The target is the Nmd3 N-terminal domain-containing protein from a Candidatus Woesearchaeota archaeon.

Target sequence: MTIYTKNQYYEAIFQLRPKNDEILNLIYGYIENDKAFISKEIHKKFGVDLYLSSKKTAVNISRKLKKRYKGEIKLSRKLYSVDRMTSKRLWRVTVLFRLNET

Starting binder sequence: QKAKKLLKKIKKRDFLLYLEELFRLFNGGEDGEISISTIYKIFAKYFGEPPDDEIAFDFLDLLIDIIDNDEDIEEFFKKQ

Backbone model:
């Protein structure tokens, strides 16, 4: 299920694997506390992808989840655009939190 | 700021070597990827013990700053 906001802007994707409604509710609270927003939300059978306004918030979610749950965390980046005036590359970040079975 | 906190506890040379290895792994292709397990492993290699979680996440925050500035590790540390 995809949920849109007025603002399509995003800097990061936070991925929760597997799907877990309890943890997702915690994640919503962390995002609100950081004063970030979700521009798009995709629910899949195997997990949830949250498109976030902030890269730092994506990392912060992982920090908070790691205190409460055993899991693996991966950070990756993908080129989004190149600023033609400065030649600087603009990156988006994906943060994956994969829960351990135990 | 977080980099300065870590530098108080760690020799600057060893810290720079650690960051260079992390940055190289993260930039090993256009799609750069790093896991927190790799951060723990490489930290233990240079400092003799794994970091606590707070230190590991401070390094992830530092990587985000480098990405936001679209710089290599050497350029980033000229600003510190």
């Amino acid at each position: 299920m995809t949920i849109y906001t007025k603002n399509q802007y995003y800097e990061a994707i936070f991925q929760l694997r597997p799907k877990n409604d309890e943890i997702l509710n915690l994640i919503y609270g962390y995002i609100e506390n950081d004063k970030a927003f979700i521009s798009k939300e995709i629910h899949k059978k195997f997990g949830v992808d949250l498109y976030l306004s902030s890269k730092k918030t994506a990392v912060n979610i992982s920090r908070k989840l790691k205190k409460r749950y055993k899991g693996e965390i991966k950070l990756s980046r993908k080129l989004y655009s190149v600023d033609r005036m400065t030649s600087k590359r603009l990156w988006r970040v994906t943060v994956l939190f994969r829960l351990n079975e135990t | 700021q977080k980099a300065k906190k870590l530098l108080k506890k760690i020799k600057k040379r060893d810290f720079l070597l650690y960051l260079e290895e992390l940055f190289r792994l993260f930039n090993g292709g256009e799609d750069g990827e790093i896991s927190i397990s790799t951060i723990y492993k490489i930290f233990a290699k240079y400092f003799g013990e794994p970091p606590d979680d707070e230190i590991a996440f401070d390094f992830l925050d530092l990587l985000i700053d480098i990405i936001d500035n679209d710089e290599d590790i050497e350029e980033f540390f000229k600003k510190q």

All complexes described here are modelled, so both structures and binding outcomes are predictions rather than measurements.

Do the binder replacements E54D and D70G improve the fit to the target?

Prediction: No, binding is about unchanged, and the starting design remains the running best. In a binder loop, D70 forms a salt bridge with target R89 and hydrogen bonds to the R89 backbone and to W91. Glycine gives these up and only grazes target K88. In helix 4, either acid at position 54 has only marginal target contact. The bonds made by D70 look valuable, yet this variant does without them.

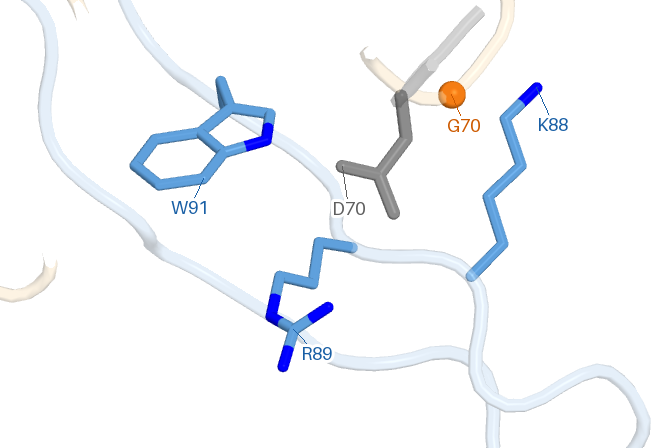
D70G beside target K88, R89 and W91, with the old side chain gray, the new one orange and target residues blue. Each close-up shows one of several predicted models, with close polar atoms joined by dashes; some don't hold up in repeat predictions, and the text doesn't count them.

Would I64K be a step backward for this binder?

Prediction: Yes, binding worsens sharply, and the variant is dropped. I64, in binder helix 4, rests against target K55, K56, V59, L75 and V93. With lysine there, no reliable bound arrangement emerges. The likely problem is a positive charge pushed into a hydrophobic patch already bordered by target lysines.

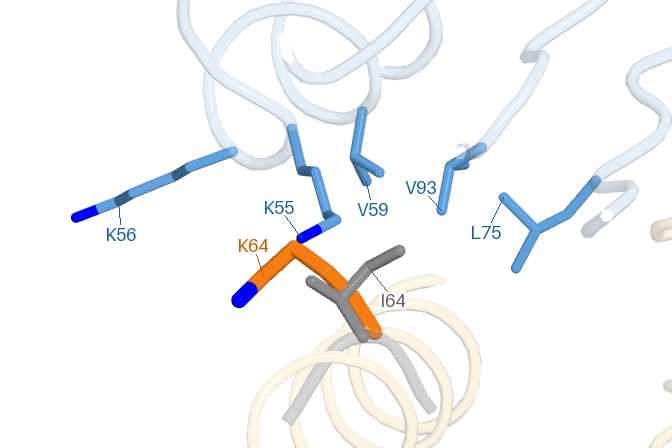
I64K with target K55, K56, V59, L75 and V93.

Can I order F57Q with I67F without worrying about losing binding?

Prediction: No, binding likely drops steeply, so neither is kept. Both positions lie in binder helix 4, where F57 lies against target S62, R63, K66 and I73, and I67 against R77 and W91. The variant cannot be placed on the target with confidence. Glutamine may be too polar for the first site, or phenylalanine too bulky for the second, but the pair cannot tell us which.

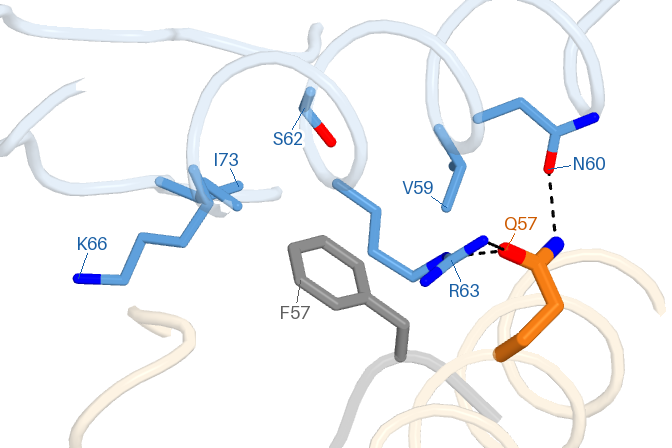
F57Q with target V59, N60, S62, R63, K66 and I73.

Does S37K make the binder a better match for the target?

Prediction: No, binding stays about the same, and the running best stands. S37, in binder helix 3, hydrogen bonds to target E72. Lysine lies along that glutamate and forms a salt bridge instead. Trading one favorable polar contact for another may bring little net gain, especially with a flexible side chain that is costly to hold still.

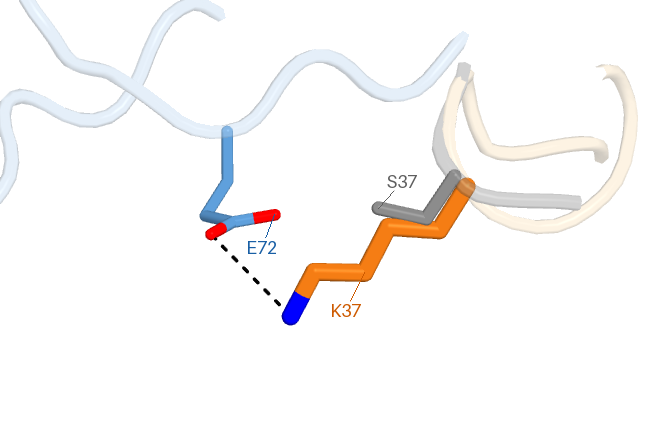
S37K with target E72.

Would F26Y together with E33S set the binder back?

Prediction: No, it is a step forward, and this variant becomes the running best. In binder helix 2, F26 covers target L75, S76 and R77. Tyrosine keeps the ring against L75 and R77 while adding a hydroxyl, which may suit a partly polar surface. In the binder loop, serine at 33 still touches target S76 but loses the glutamate's salt bridge to K74. Binder I67 also gains contact with target K55. These contacts do not clearly explain the gain or assign it to either replacement.

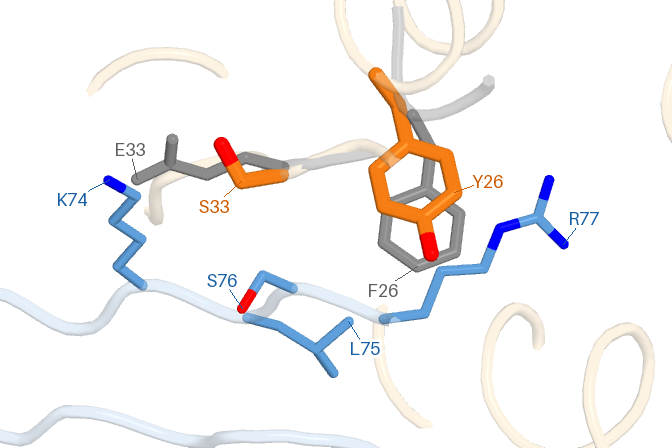
F26Y and E33S with target K74, L75, S76 and R77.

Can I add F15M and I67T without putting binding at risk?

Prediction: Yes, binding should improve, and both join the running best. Position 15, in binder helix 2, has no consistent target contact before or after. In helix 4, I67 reaches target K55, R77, W91 and V93, whereas the smaller threonine keeps only W91. Binder I64 also loses contact with target K56, V59 and V93. Meanwhile, binder Y26 and N27 gain backbone hydrogen bonds with target R77, and Y26 regains S76. The binder may settle more snugly around R77, though either replacement could be responsible.

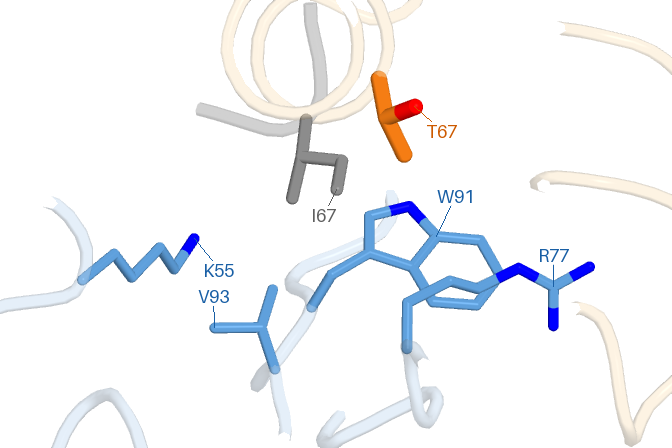
I67T with target K55, R77, W91 and V93.

Does F57I improve complementarity with the target?

Prediction: Yes, binding improves, and I57 is carried forward. Isoleucine in binder helix 4 keeps the ring's contacts with target R63, K66 and I73 and gives up S62. Nearby, binder D61 gains contact with target V59, while binder D53 now leans on target K66 without its former salt bridge. Since this replacement stands alone, the gain belongs to it. A compact hydrophobic group probably fits better between I73 and the carbon stems of R63 and K66.

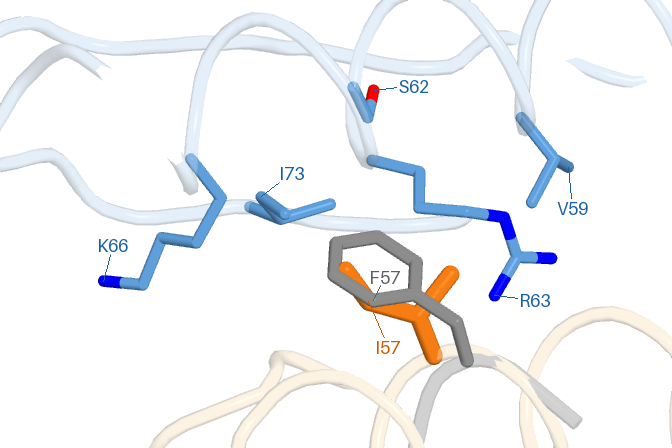
F57I with target V59, S62, R63, K66 and I73.

Would S35I with N69F be a step in the wrong direction?

Prediction: Yes, binding worsens greatly, and both are discarded. Binder S35 hydrogen bonds to target E72 and sits between loop residue I34 and helix 3 residue I36, whose backbones pair with a target strand. N69, in binder helix 4, only brushes target K88. The variant yields no trustworthy complex. Isoleucine cannot supply the serine's hydrogen bond and might disturb the pairing, but the bulky new ring at 69 could also be at fault.

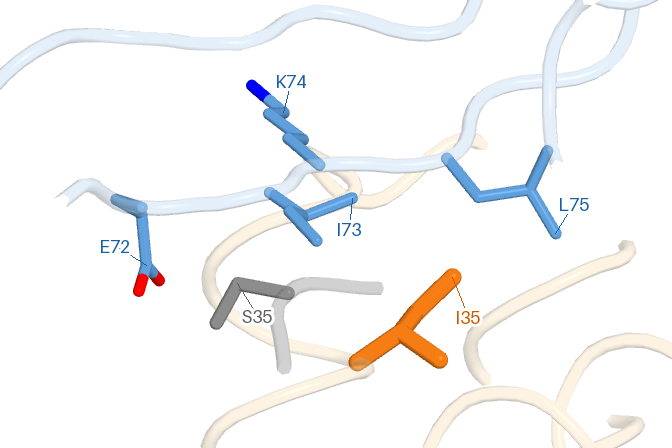
S35I with target E72, I73, K74 and L75, with the variant superimposed on the earlier design's pose.

Can I order S33Y with L60M and expect to keep binding?

Prediction: Yes, binding should improve, making this the running best. In the binder loop, tyrosine at 33 meets the same target residues as serine, K74 and S76, but offers them a broad ring. In helix 4, L60 touches target L75, and the longer methionine reaches I73 as well. Binder I34 also gains contact with L75. Fuller coverage of this target strand plausibly helps, although this variant does not separate the two contributions.

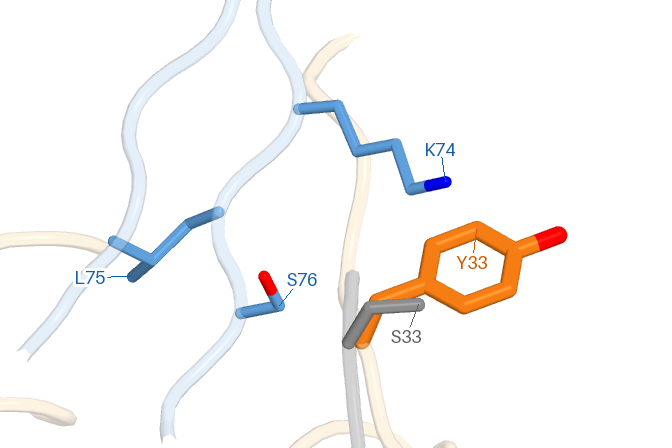
S33Y with target K74, L75 and S76.

Do D31E and Y33S give a better interface?

Prediction: No, binding worsens, so the running best keeps D31 and Y33. Both sit in a binder loop. D31 has no lasting target contact, while glutamate reaches target K78 and forms a salt bridge. Serine at 33 still touches target K74 and S76, but the ring is gone, and binder I34 loses its side-chain contact with target L75. The lost coverage may outweigh the new charge pair.

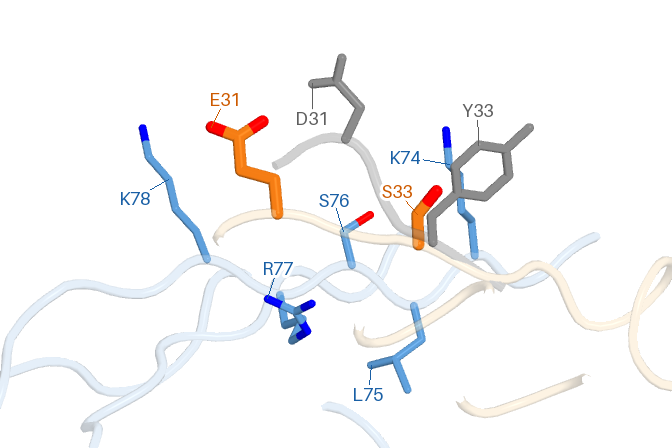
Y33S and D31E with target K74, L75, S76, R77 and K78.

Would E54D on its own be a step backward?

Prediction: No, it is more like standing still, and E54 stays. In the running best, this helix 4 glutamate lies against target R63 and forms salt bridges with R63 and K67. The shorter aspartate loses the K67 bridge but keeps the one to R63, with a backbone hydrogen bond to that residue too. The longer reach to K67 therefore seems dispensable.

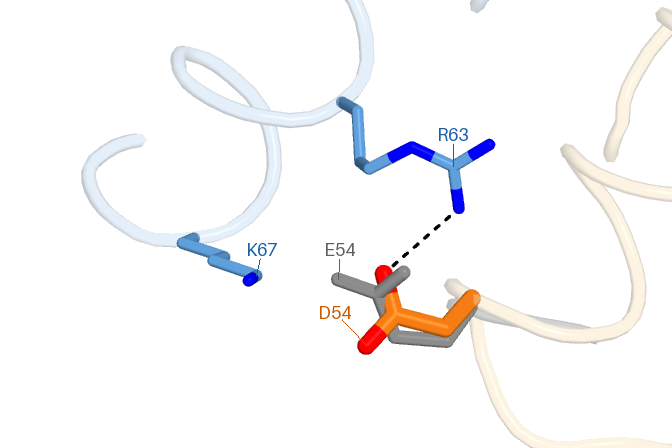
E54D with target R63 and K67.

Can I combine G28S with E54D without worrying about binding?

Prediction: Yes, binding should hold steady, though neither replacement is adopted. Binder D54 again keeps the salt bridge to target R63 and lacks the one to K67. At binder loop position 28, glycine and serine both only skim target R77. Because E54D alone makes little difference, the serine appears neutral too.

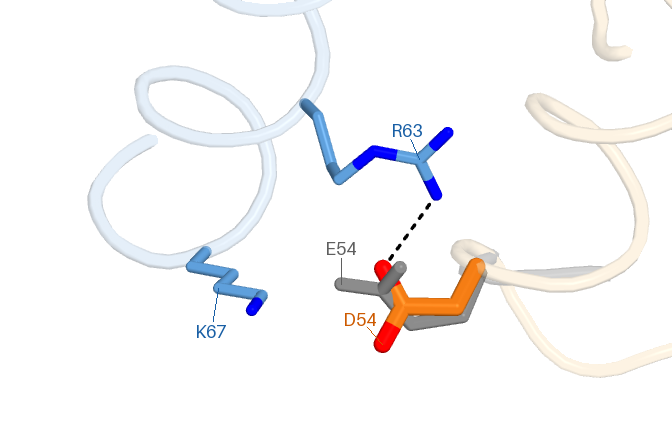
E54D with target R63 and K67.

Does G28S paired with I36L improve the fit?

Prediction: No, binding is essentially unchanged, as is the running best. Binder S28 remains at the fringe of target R77. In helix 3, leucine at 36 preserves both the backbone hydrogen bond and the side-chain contact that isoleucine makes with target I73, and also reaches K66. Binder S37 gains a backbone hydrogen bond with target E72, while S35 loses its bond to E72 and D70 loses its bond to the target R89 backbone. Either hydrophobic side chain seems to serve at 36.

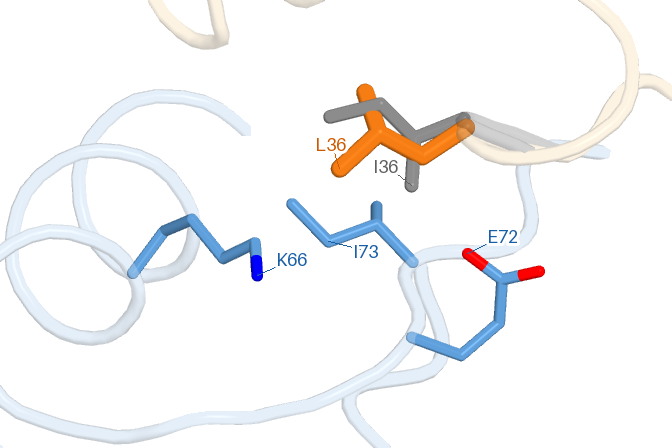
I36L with target K66, E72 and I73.

Would D31E by itself cost the binder anything?

Prediction: No, binding stays level, and D31 is retained. Neither acid at this loop position holds a steady target contact here, so the K78 salt bridge seen alongside Y33S does not recur. With D31E harmless alone, the earlier decline points to the loss of Y33, which suggests that the tyrosine ring matters.

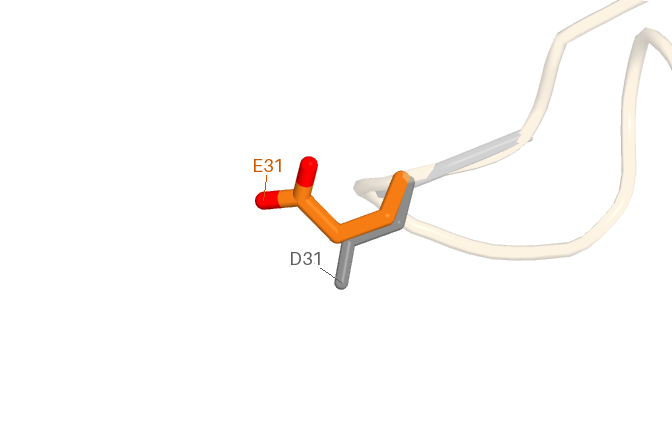
D31E, with no target residue near enough to be drawn.

Can I order E30W with I36D and count on binding holding up?

Prediction: No, binding likely falls a long way, and the variant is set aside. Binder I36 normally meets target I73 through both backbone and side chain. Aspartate loses that hold and only grazes target K74 and L75. In the binder loop, E30 skims target R77, and tryptophan merely brushes L79 and R89. The whole binder shifts: I34 makes a new backbone bond with target R77, and Y26 loses target L75, S76 and its hydrogen bond with R77. Since leucine is tolerated at 36, a charge facing I73 is a plausible cause, though the tryptophan may contribute.

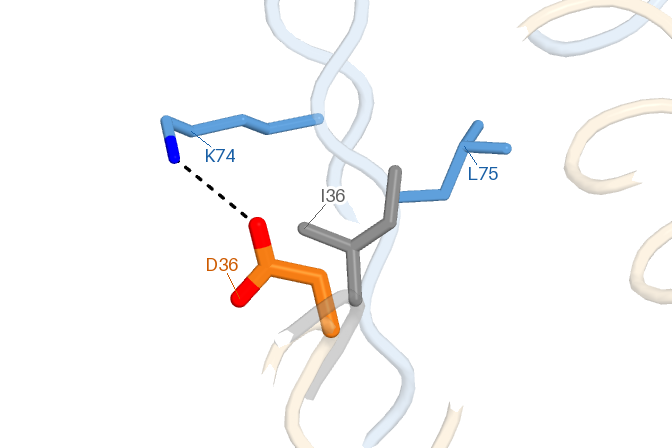
I36D with target K74 and L75, with the old binder superimposed on the new pose.

Do Y26T and G32R improve complementarity at the interface?

Prediction: No, binding worsens sharply, and neither is kept. In binder helix 2, Y26 spans target L75, S76 and R77, but threonine touches only S76. At loop position 32, arginine makes only glancing contact with target S76, much as glycine does. Binder N27 and G29 lose their hydrogen bonds with target R77, and new contacts elsewhere, such as binder Y33 to target K74, do not compensate. Removing the ring may unseat this region, but so might replacing a flexible glycine with a large positive residue near R77.

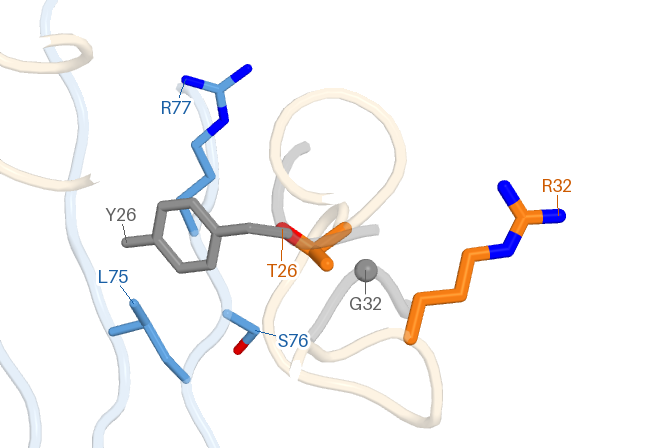
Y26T and G32R with target L75, S76 and R77, with the old binder superimposed on the new pose.

The best design overall is the one reached with S33Y and L60M. Relative to the start it carries F15M, F26Y, E33Y, F57I, L60M and I67T. It is predicted to bind far better, and its interface is modelled with confidence.

Final binder sequence: QKAKKLLKKIKKRDMLLYLEELFRLYNGGEDGYISISTIYKIFAKYFGEPPDDEIAIDFMDLLIDITDNDEDIEEFFKKQ

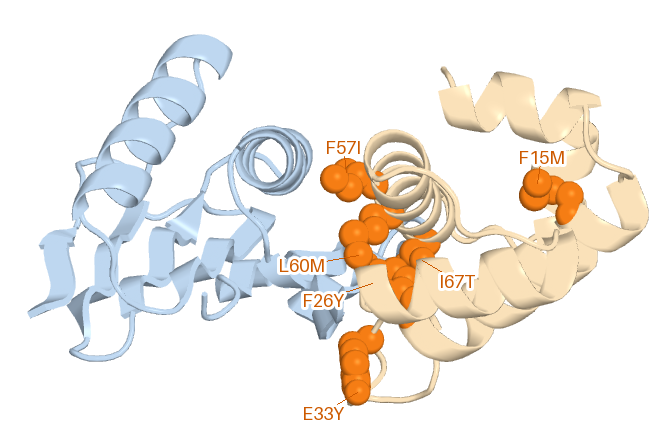
The final complex, with the target pale blue, the binder pale orange and the side chains that differ from the start as orange spheres.

The predictions favor a binder that pairs with the target strand running from E72 to R77 and covers its nonpolar surface. Binder I34 and I36 supply backbone hydrogen bonds to target L75 and I73, and position 36 suits isoleucine or leucine. The favored designs have aromatic rings at 26 and 33, with tyrosine at both in the best. Polar S35 and S37 meet target E72, while N27 and G29 hold target R77.

Along binder helix 4, the predictions favor a compact hydrophobic residue at 57 and hydrophobic side chains at 60 and 64, facing target I73, L75 and V93. The small threonine at 67 is enough beside target W91. Binder acids at 54, 58, 61, 68 and 70 complement target K55, R63, K67 and R89, although changing individual salt bridges often makes little predicted difference.

The clearest things to avoid are lysine at binder position 64 and shrinking Y33 to serine. On evidence from paired replacements only, the predictions also caution against polar or charged residues at 36 and 57, loss of the ring at 26, and added bulk at 30, 32, 35, 67 or 69.